Student: The target is the mycothiol-dependent maleylpyruvate isomerase metal-binding domain-containing protein from Actinomycetota, possibly just one domain of it: MSKGAIEGLQAEVIRAKELFATLTPEEWAAPSGCTGWRVQDVAQHMAAVYQQIAAADTIEVDVSAAEGAEATAEVVVQARKEWTVDQVVAAYDEWSEKGVAALAALQEPPMADTVVPLGDLGSHPMHLLGDAIAFDHYCHLRHDIGAAVDRAARLPKDPTVLGPAVDWMLAGLPQMCADALASAPQQPINLVFDGPAAHSFCLTPGDPAAGPQWIIANGADDDAPVIRTTAHDFISWATKRADWRDTSTGDVSQPTVAAVLDVVNVI

The starting binder is a nanobody, numbered sequentially: QVQLVESGGGLVQVGGSLRLSCVVSGSVPSIFLMGWYRQAPGKRREMVADIFIFNSTNYAGSVKGRFTISRDNAKKTSYLQMNNVKPEDTGVYYCRLFSDEEYWGQGTQVTVSS

A model of the two together, with the target as the first chain:
Amino acid sequence: MSKGAIEGLQAEVIRAKELFATLTPEEWAAPSGCTGWRVQDVAQHMAAVYQQIAAADTIEVDVSAAEGAEATAEVVVQARKEWTVDQVVAAYDEWSEKGVAALAALQEPPMADTVVPLGDLGSHPMHLLGDAIAFDHYCHLRHDIGAAVDRAARLPKDPTVLGPAVDWMLAGLPQMCADALASAPQQPINLVFDGPAAHSFCLTPGDPAAGPQWIIANGADDDAPVIRTTAHDFISWATKRADWRDTSTGDVSQPTVAAVLDVVNVI
Amino acid sequence: QVQLVESGGGLVQVGGSLRLSCVVSGSVPSIFLMGWYRQAPGKRREMVADIFIFNSTNYAGSVKGRFTISRDNAKKTSYLQMNNVKPEDTGVYYCRLFSDEEYWGQGTQVTVSS
Repeated sequence: MSKGAIEGLQAEVIRAKELFATLTPEEWAAPSGCTGWRVQDVAQHMAAVYQQIAAADTIEVDVSAAEGAEATAEVVVQARKEWTVDQVVAAYDEWSEKGVAALAALQEPPMADTVVPLGDLGSHPMHLLGDAIAFDHYCHLRHDIGAAVDRAARLPKDPTVLGPAVDWMLAGLPQMCADALASAPQQPINLVFDGPAAHSFCLTPGDPAAGPQWIIANGADDDAPVIRTTAHDFISWATKRADWRDTSTGDVSQPTVAAVLDVVNVI
Repeated sequence: QVQLVESGGGLVQVGGSLRLSCVVSGSVPSIFLMGWYRQAPGKRREMVADIFIFNSTNYAGSVKGRFTISRDNAKKTSYLQMNNVKPEDTGVYYCRLFSDEEYWGQGTQVTVSS
């Protein structure tokens, strides 16, 4: 199921703690890849996600009016804007351990296979929450903090966290992008990830009789264009942090490929 | 022992409003999903509304725009605000949650009178 995500997260927690111990006051205060958030705010958000998973009743902020994950994150970040770096680091130390333990418990039956509606994230079995946090953690460290702090951008492209992160993104992509893909050209695209967490799949329209939803197919479509990228770069461009053209090779010049890939936005 | 206690049910006029509450008592870890289901006589229990720990919501089509679910994590409470109620909203309303396990309340009756 998602036991590999837990191992990947444990390794990423160690990396995050080591990184945070080295950040200067200037680096903590720097704008991150998340618009409107300092590096400190990203780290606080990462701690708050673990806190909500482990003990949501201990969050001091009333988020009842926020709609969805991104709005909830913004409310908490703003409420904690005046926290010191020491408070943020202490929160990350405590809640990363408790949060990972709570995610590990979700790997067990019957919760692991229980499908729940997660709003704008789609409907998913609960064990994928571990993969979602692996995605969140990988992306925030390397692409968001890494936008301001080069050594964060250069953290290892560890397949034990990249694999689960990609698994989450591919599970979520058809549901998160359903409306936009329904309006796109109905062009299957083979995607090949080279490098760490190597993977290949076909992003393809589903059976029209079953509805307009696209699917992730494990086999190639021999008649479809091929786009090559990496798992690391996919996390950046499929979340709209980067342009897929900058890190992709293969059939990159086809207008129908662009029309499809330009609407991919996983959150 | 974990218990879910629903309150706020009763008789309400068509077009009126009612607010249901579900309070979780006992020791339970984070509540990932809180929700409301309902069962009319002779019918299957159906989802009405769900709210996830990060405040994502989902509504049955028949109540969308009329009902609002919310949650208060500190009080371990969910609320269902029922506005512009219709006769077809009559039924027993059950609180549901997912935490370490799935839990259900005993239900509270809502009766919409014309």

Tutor: All structures and binding effects here are predicted from computer models, not measured.

Student: Rate F54Q/N55I, both in the binder's CDR2, as a change to binding.

Tutor: Harmful, by prediction. Binder F54 rests against target Q52 and A69, and its backbone hydrogen-bonds to T72; glutamine meets V63 instead. Isoleucine cannot make binder N55's side-chain bonds to the target backbone at V63 and A66, and settles by G68, A69, L118 and G119. The pose shifts, apparently without repaying those losses, so the starting design remains the current lead.

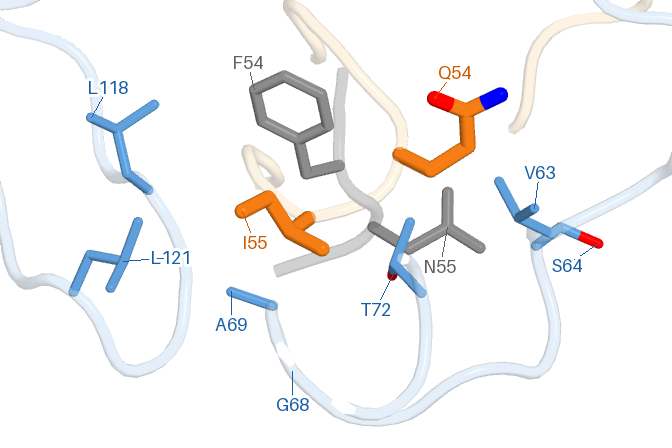
F54Q/N55I near target V63, A69, T72 and L118, with old side chains gray, new ones orange and target residues blue. In every panel, a dashed line is a polar contact in that particular model; the text counts only contacts that most of the models share.

Student: Would F52R/F98N hurt the binder's grip?

Tutor: Yes, predicted binding weakens sharply, and no reliable pose emerges. Binder F52 in CDR2 normally touches target L118, while F98 in CDR3 covers target M111, T114 and V116. Charged and polar replacements probably suit these largely greasy surfaces poorly.

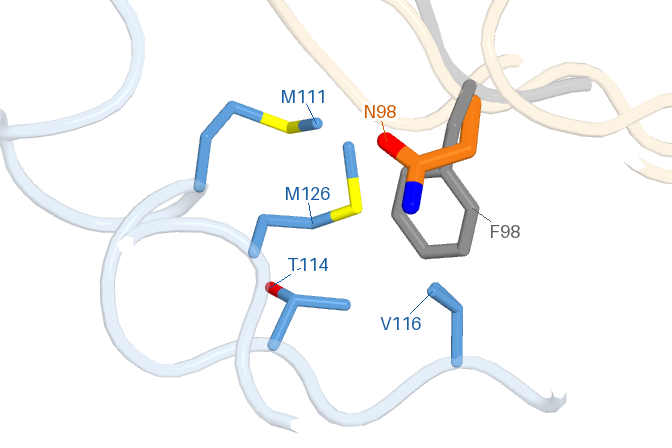
F98N laid onto the earlier pose, beside target M111, T114 and V116.

Student: Would S30E/F54S bind weaker than the current lead, or stronger?

Tutor: Much weaker, the model predicts, with no dependable placement. Binder S30 in CDR1 hydrogen-bonds to the target backbone from Q52 to A56, where a longer, negative glutamate may fit badly. Serine at binder 54 also removes the ring lying against target Q52 and A69.

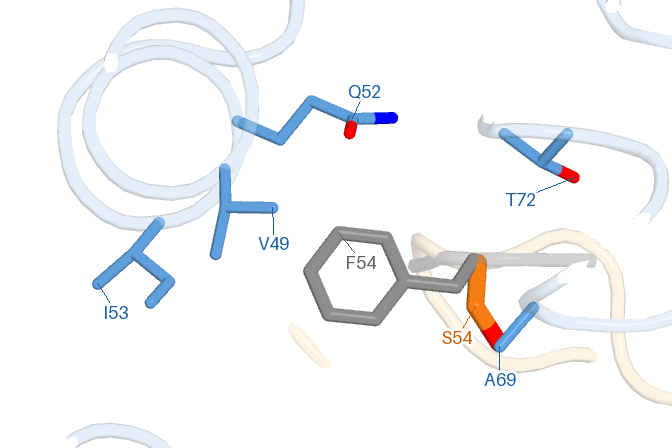
F54S laid onto the earlier pose, near target Q52, A69 and T72.

Student: How do you rate I53W/S56R in CDR2?

Tutor: Harmful in the model. Binder I53 touches target A56; the bulkier tryptophan reaches target I53 and M126 and bonds to the backbone at Q52 and I53. Arginine loses binder S56's hydrogen bond to the target L118 backbone and only grazes that strand. The pose moves and binder S30 loses some bonding, which may outweigh the gains.

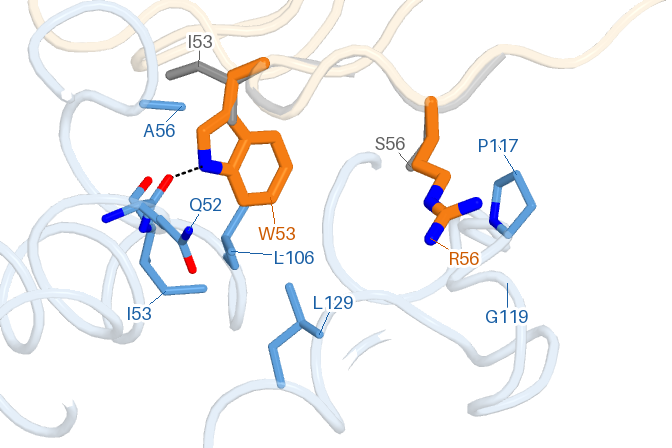
I53W/S56R with the old binder laid onto the new pose, near target Q52, I53, P117 and G119.

Student: Would L33F/T57V hurt the grip?

Tutor: No, predicted binding holds about steady. In CDR1, phenylalanine keeps binder L33's contact with target V116 and adds P117. Binder 57 only skims the target around G119 with either side chain. The extra contact brings no clear benefit, so the current lead stays.

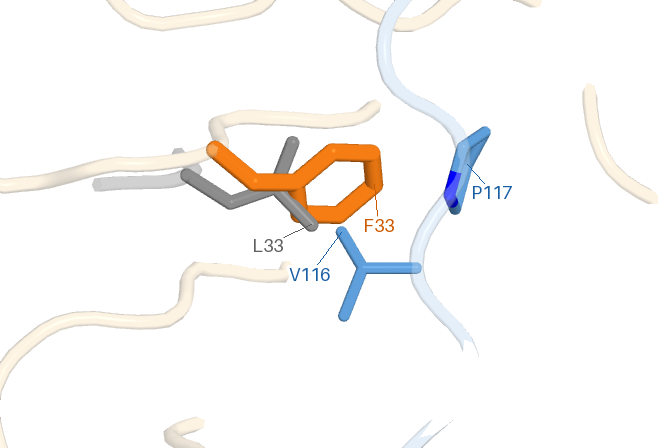
L33F beside target V116 and P117.

Student: Would L33P/N55I bind weaker or stronger?

Tutor: Far weaker, by prediction, and the complex cannot be placed with confidence. Proline may distort CDR1 where binder L33 meets target V116, while isoleucine again removes binder N55's ability to bond with the target's V63 and A66 backbone. Either could be responsible.

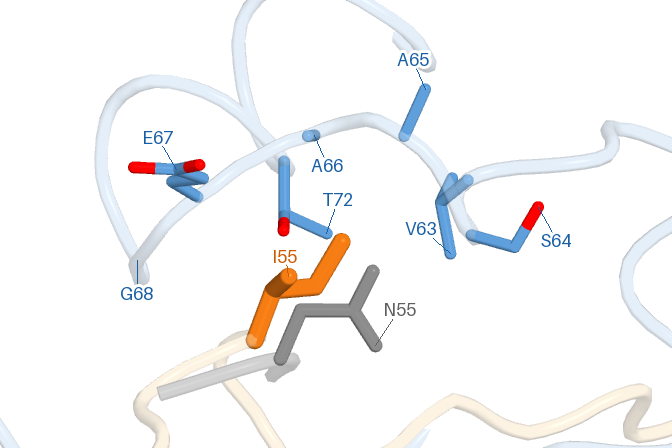
N55I laid onto the earlier pose, beside target V63, A66 and G68.

Student: Rate D50S/F54L, both in CDR2.

Tutor: Harmful, the model suggests. Serine retains little of binder D50's contact with target P117. Leucine still meets target Q52 but loses A69 and the backbone bond to T72, and binder F32 slips off target L106 and M126. Hydrophobicity alone may not be enough at binder 54.

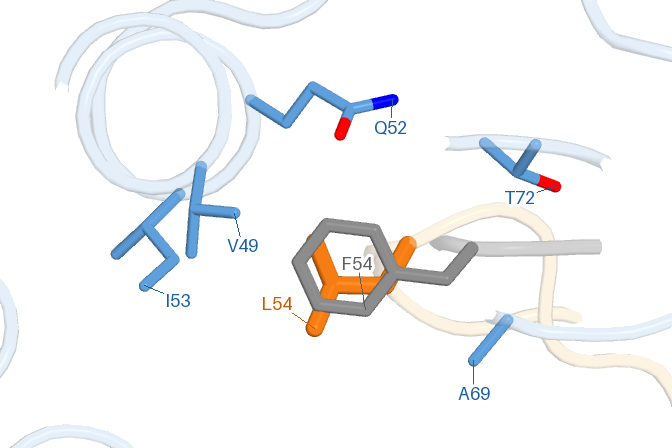
F54L among target V49, Q52, A69 and T72.

Student: Would F54R/F98I hurt the grip?

Tutor: Yes, severely in the prediction, which finds no convincing pose. Arginine brings charge to the binder ring's site by target A69, and branched isoleucine offers less surface for target M111, T114 and V116. Losing both aromatic contacts is a plausible cause.

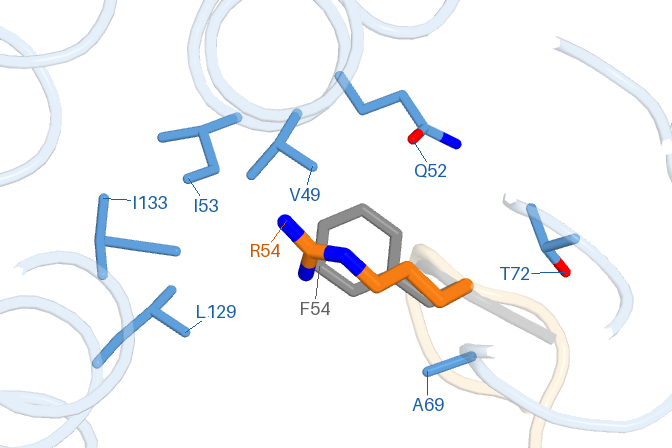
F54R laid onto the earlier pose, near target V49, Q52, I53 and A69.

Student: Is F52I/F98Y weaker or stronger than the current lead?

Tutor: Predicted to be much weaker, with its position unresolved. Isoleucine may not reach target L118 as binder F52 does. Tyrosine keeps the ring at binder 98 but adds a hydroxyl near target M111 and V116. The pair cannot tell us whether tyrosine alone is tolerated.

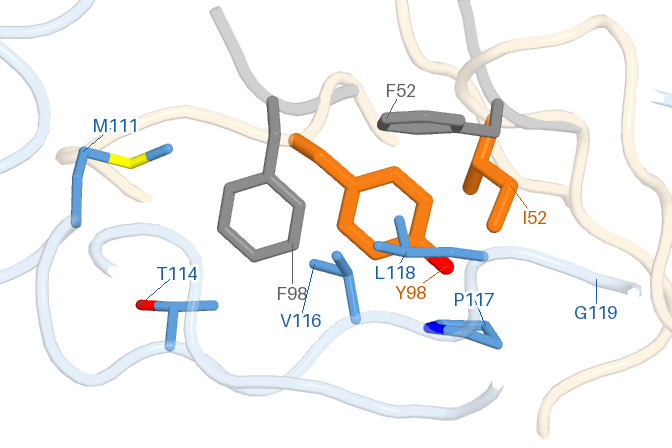
F52I/F98Y laid onto the earlier pose, beside target M111, V116 and L118.

Student: How does S30V/S56N rate?

Tutor: Strongly beneficial, by prediction. Valine gives up binder S30's hydrogen bonds and only brushes the target helix. Asparagine at binder 56 trades a bond to the target L118 backbone for one to D120, and contacts G119 and L121. Binder F52 also gains target L129. The longer polar side chain at 56 seems the likelier source, though neither mutation is isolated. This becomes the current lead.

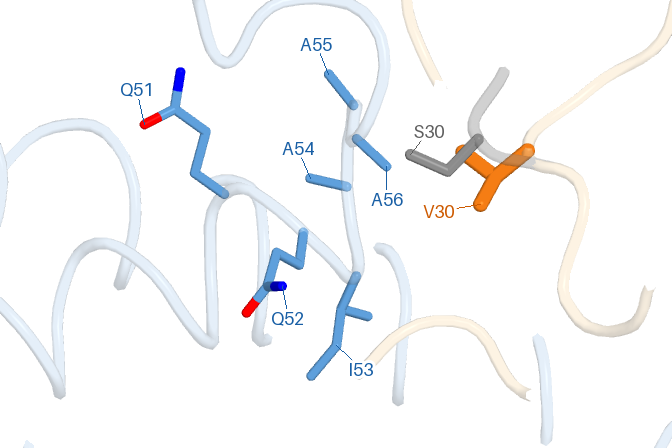
S30V beside target Q52, I53, A54 and A55.

Student: Would F52V/F54I hurt its grip?

Tutor: Yes, the expected loss is large, and no trustworthy pose remains. In the current lead, binder F52 lies against target L118 and L129, and F54 against target V49, Q52 and I53. Smaller, branched side chains probably cannot fill the space these rings occupy.

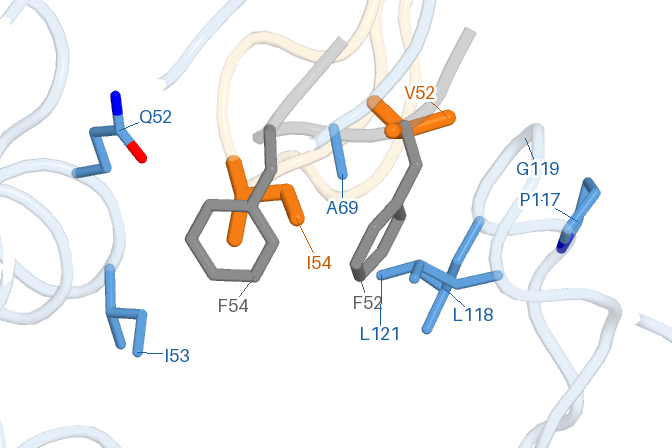
F52V/F54I near target Q52, I53, L118 and L121.

Student: Would D50S/F98W bind weaker or stronger?

Tutor: Stronger, the model predicts. Binder 50 has only a faint contact with target P117 before and after. Tryptophan keeps target M111 and V116 but lets go of T114. Binder F54 regains target A69 and forms backbone bonds to A69 and T72, though binder T57 loses its backbone bond with target D120. A broad ring may suit the greasy patch, but the credit is shared. Both mutations join the current lead.

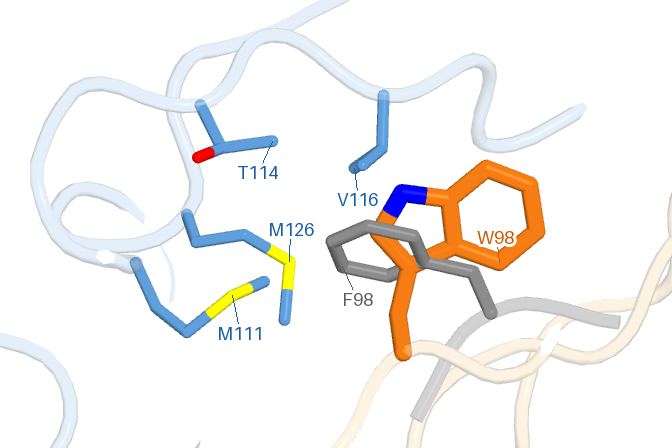
F98W beside target M111, T114, V116 and M126.

Student: Rate S50D/I53V.

Tutor: Harmful, as modelled. Aspartate restores the binder's contact with target P117, but the shorter valine keeps only target Q52 and loses A56. Binder F54 also loses its hold on target A69 and T72, which may matter more than the regained contact. The current lead stays.

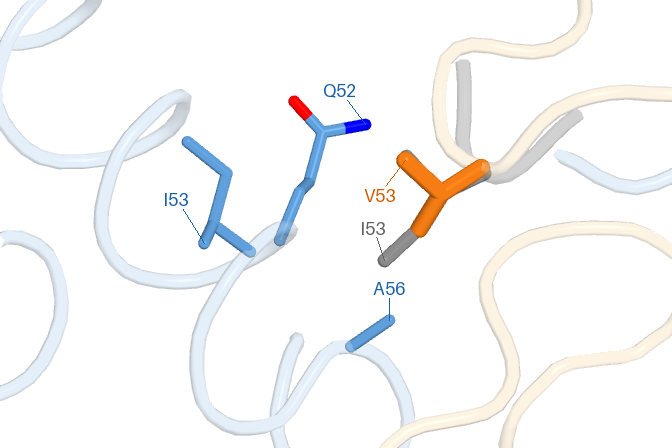
I53V near target Q52, I53 and A56.

Student: Would N56I/D100P hurt the grip?

Tutor: Yes, predicted binding falls sharply. Isoleucine cannot make binder N56's hydrogen bond to target D120, and moves from L121 to A69 and L118. Proline in CDR3 sits closer against target M111, while binder I53 loses target Q52 and A56. This fits a need for a polar partner for D120, although proline could also disturb its loop.

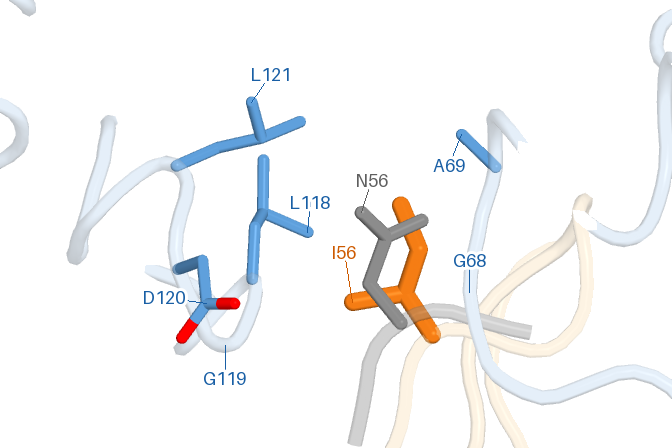
N56I near target A69, L118, D120 and L121.

Student: Would F52L/N58P bind weaker or stronger?

Tutor: Far weaker in the model, with no credible pose. Binder F52 now nestles among target L118, L121 and L129, a cluster leucine may fill less well. Proline replaces binder N58 beside target P117 and, lacking a backbone NH, could disrupt the binder's own strand.

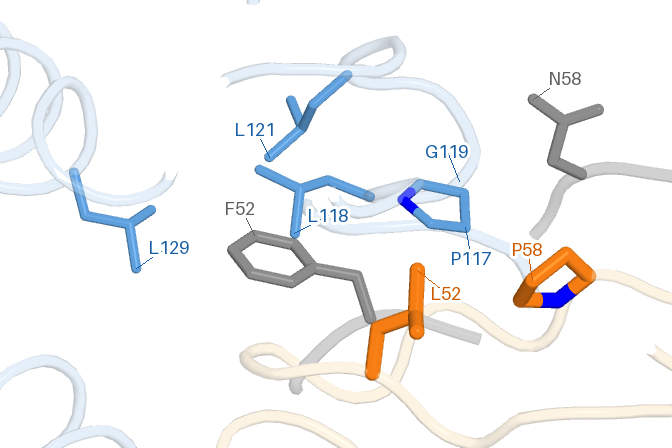
F52L/N58P beside target P117, L118, L121 and L129.

Student: How do you rate V30S/N58D?

Tutor: Beneficial, by prediction. Serine swaps binder V30's contact with target I53 for hydrogen bonds to the I53 and A54 backbone. Aspartate at binder 58 keeps target P117 and adds a bond to the G119 backbone. These polar gains may outweigh losing binder F32's contact with target L129 and binder N56's with target L121. This variant becomes the current lead.

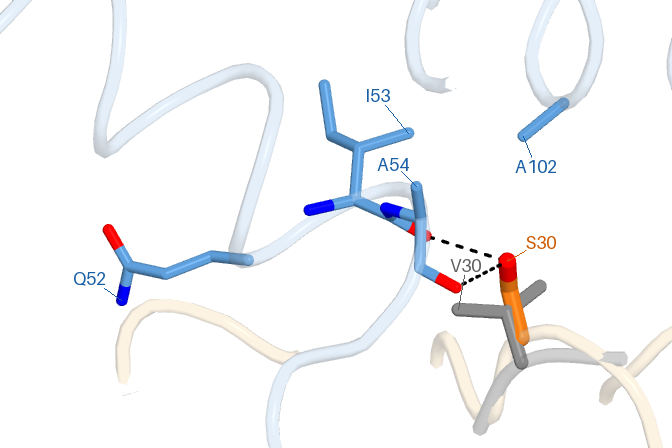
V30S beside target Q52, I53 and A54.

Student: Which design comes out best overall?

Tutor: That one, carrying D50S/S56N/N58D/F98W, with serine restored at 30. It has a confidently modelled interface and is predicted to bind far better than the start: QVQLVESGGGLVQVGGSLRLSCVVSGSVPSIFLMGWYRQAPGKRREMVASIFIFNNTDYAGSVKGRFTISRDNAKKTSYLQMNNVKPEDTGVYYCRLWSDEEYWGQGTQVTVSS

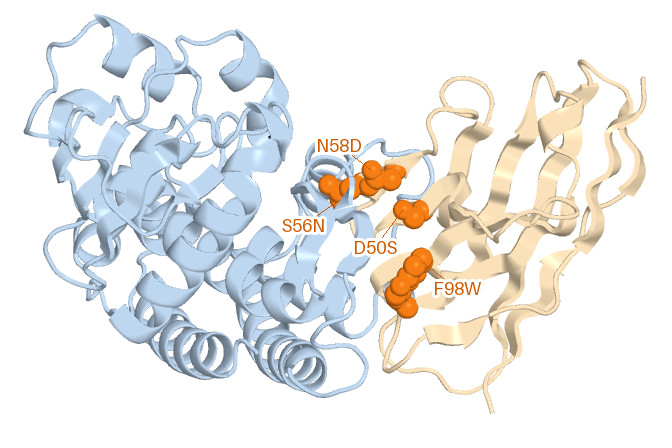
The whole final complex, with the target pale blue, the binder pale orange and side chains that differ from the start as orange spheres.

Student: What does this target want from a binder?

Tutor: The predictions favor aromatic rings on its hydrophobic patches. Binder F52 meets target L118, L121 and L129; binder F54 meets target V49, Q52, I53 and A69; and binder W98 meets target M111, V116 and M126. In support, binder F32 covers target L106 and M126, binder L33 lies along target V116 to L118, and binder I53 reaches target A56.

Around these, the models favor compact hydrogen-bonding side chains: binder N55 for the target's V63 and A66 backbone, binder N56 for target D120, and binder D58 for the target's G119 backbone. Serine at binder 30 bonds to the target helix, though valine is tolerated, and the best design also has serine at 50.

They argue against replacing binder F52 or F54, even with aliphatic residues, against isoleucine at 55 or 56, and against the prolines tried at 33, 58 and 100. Every round pairs its mutations, so each preference is an inference.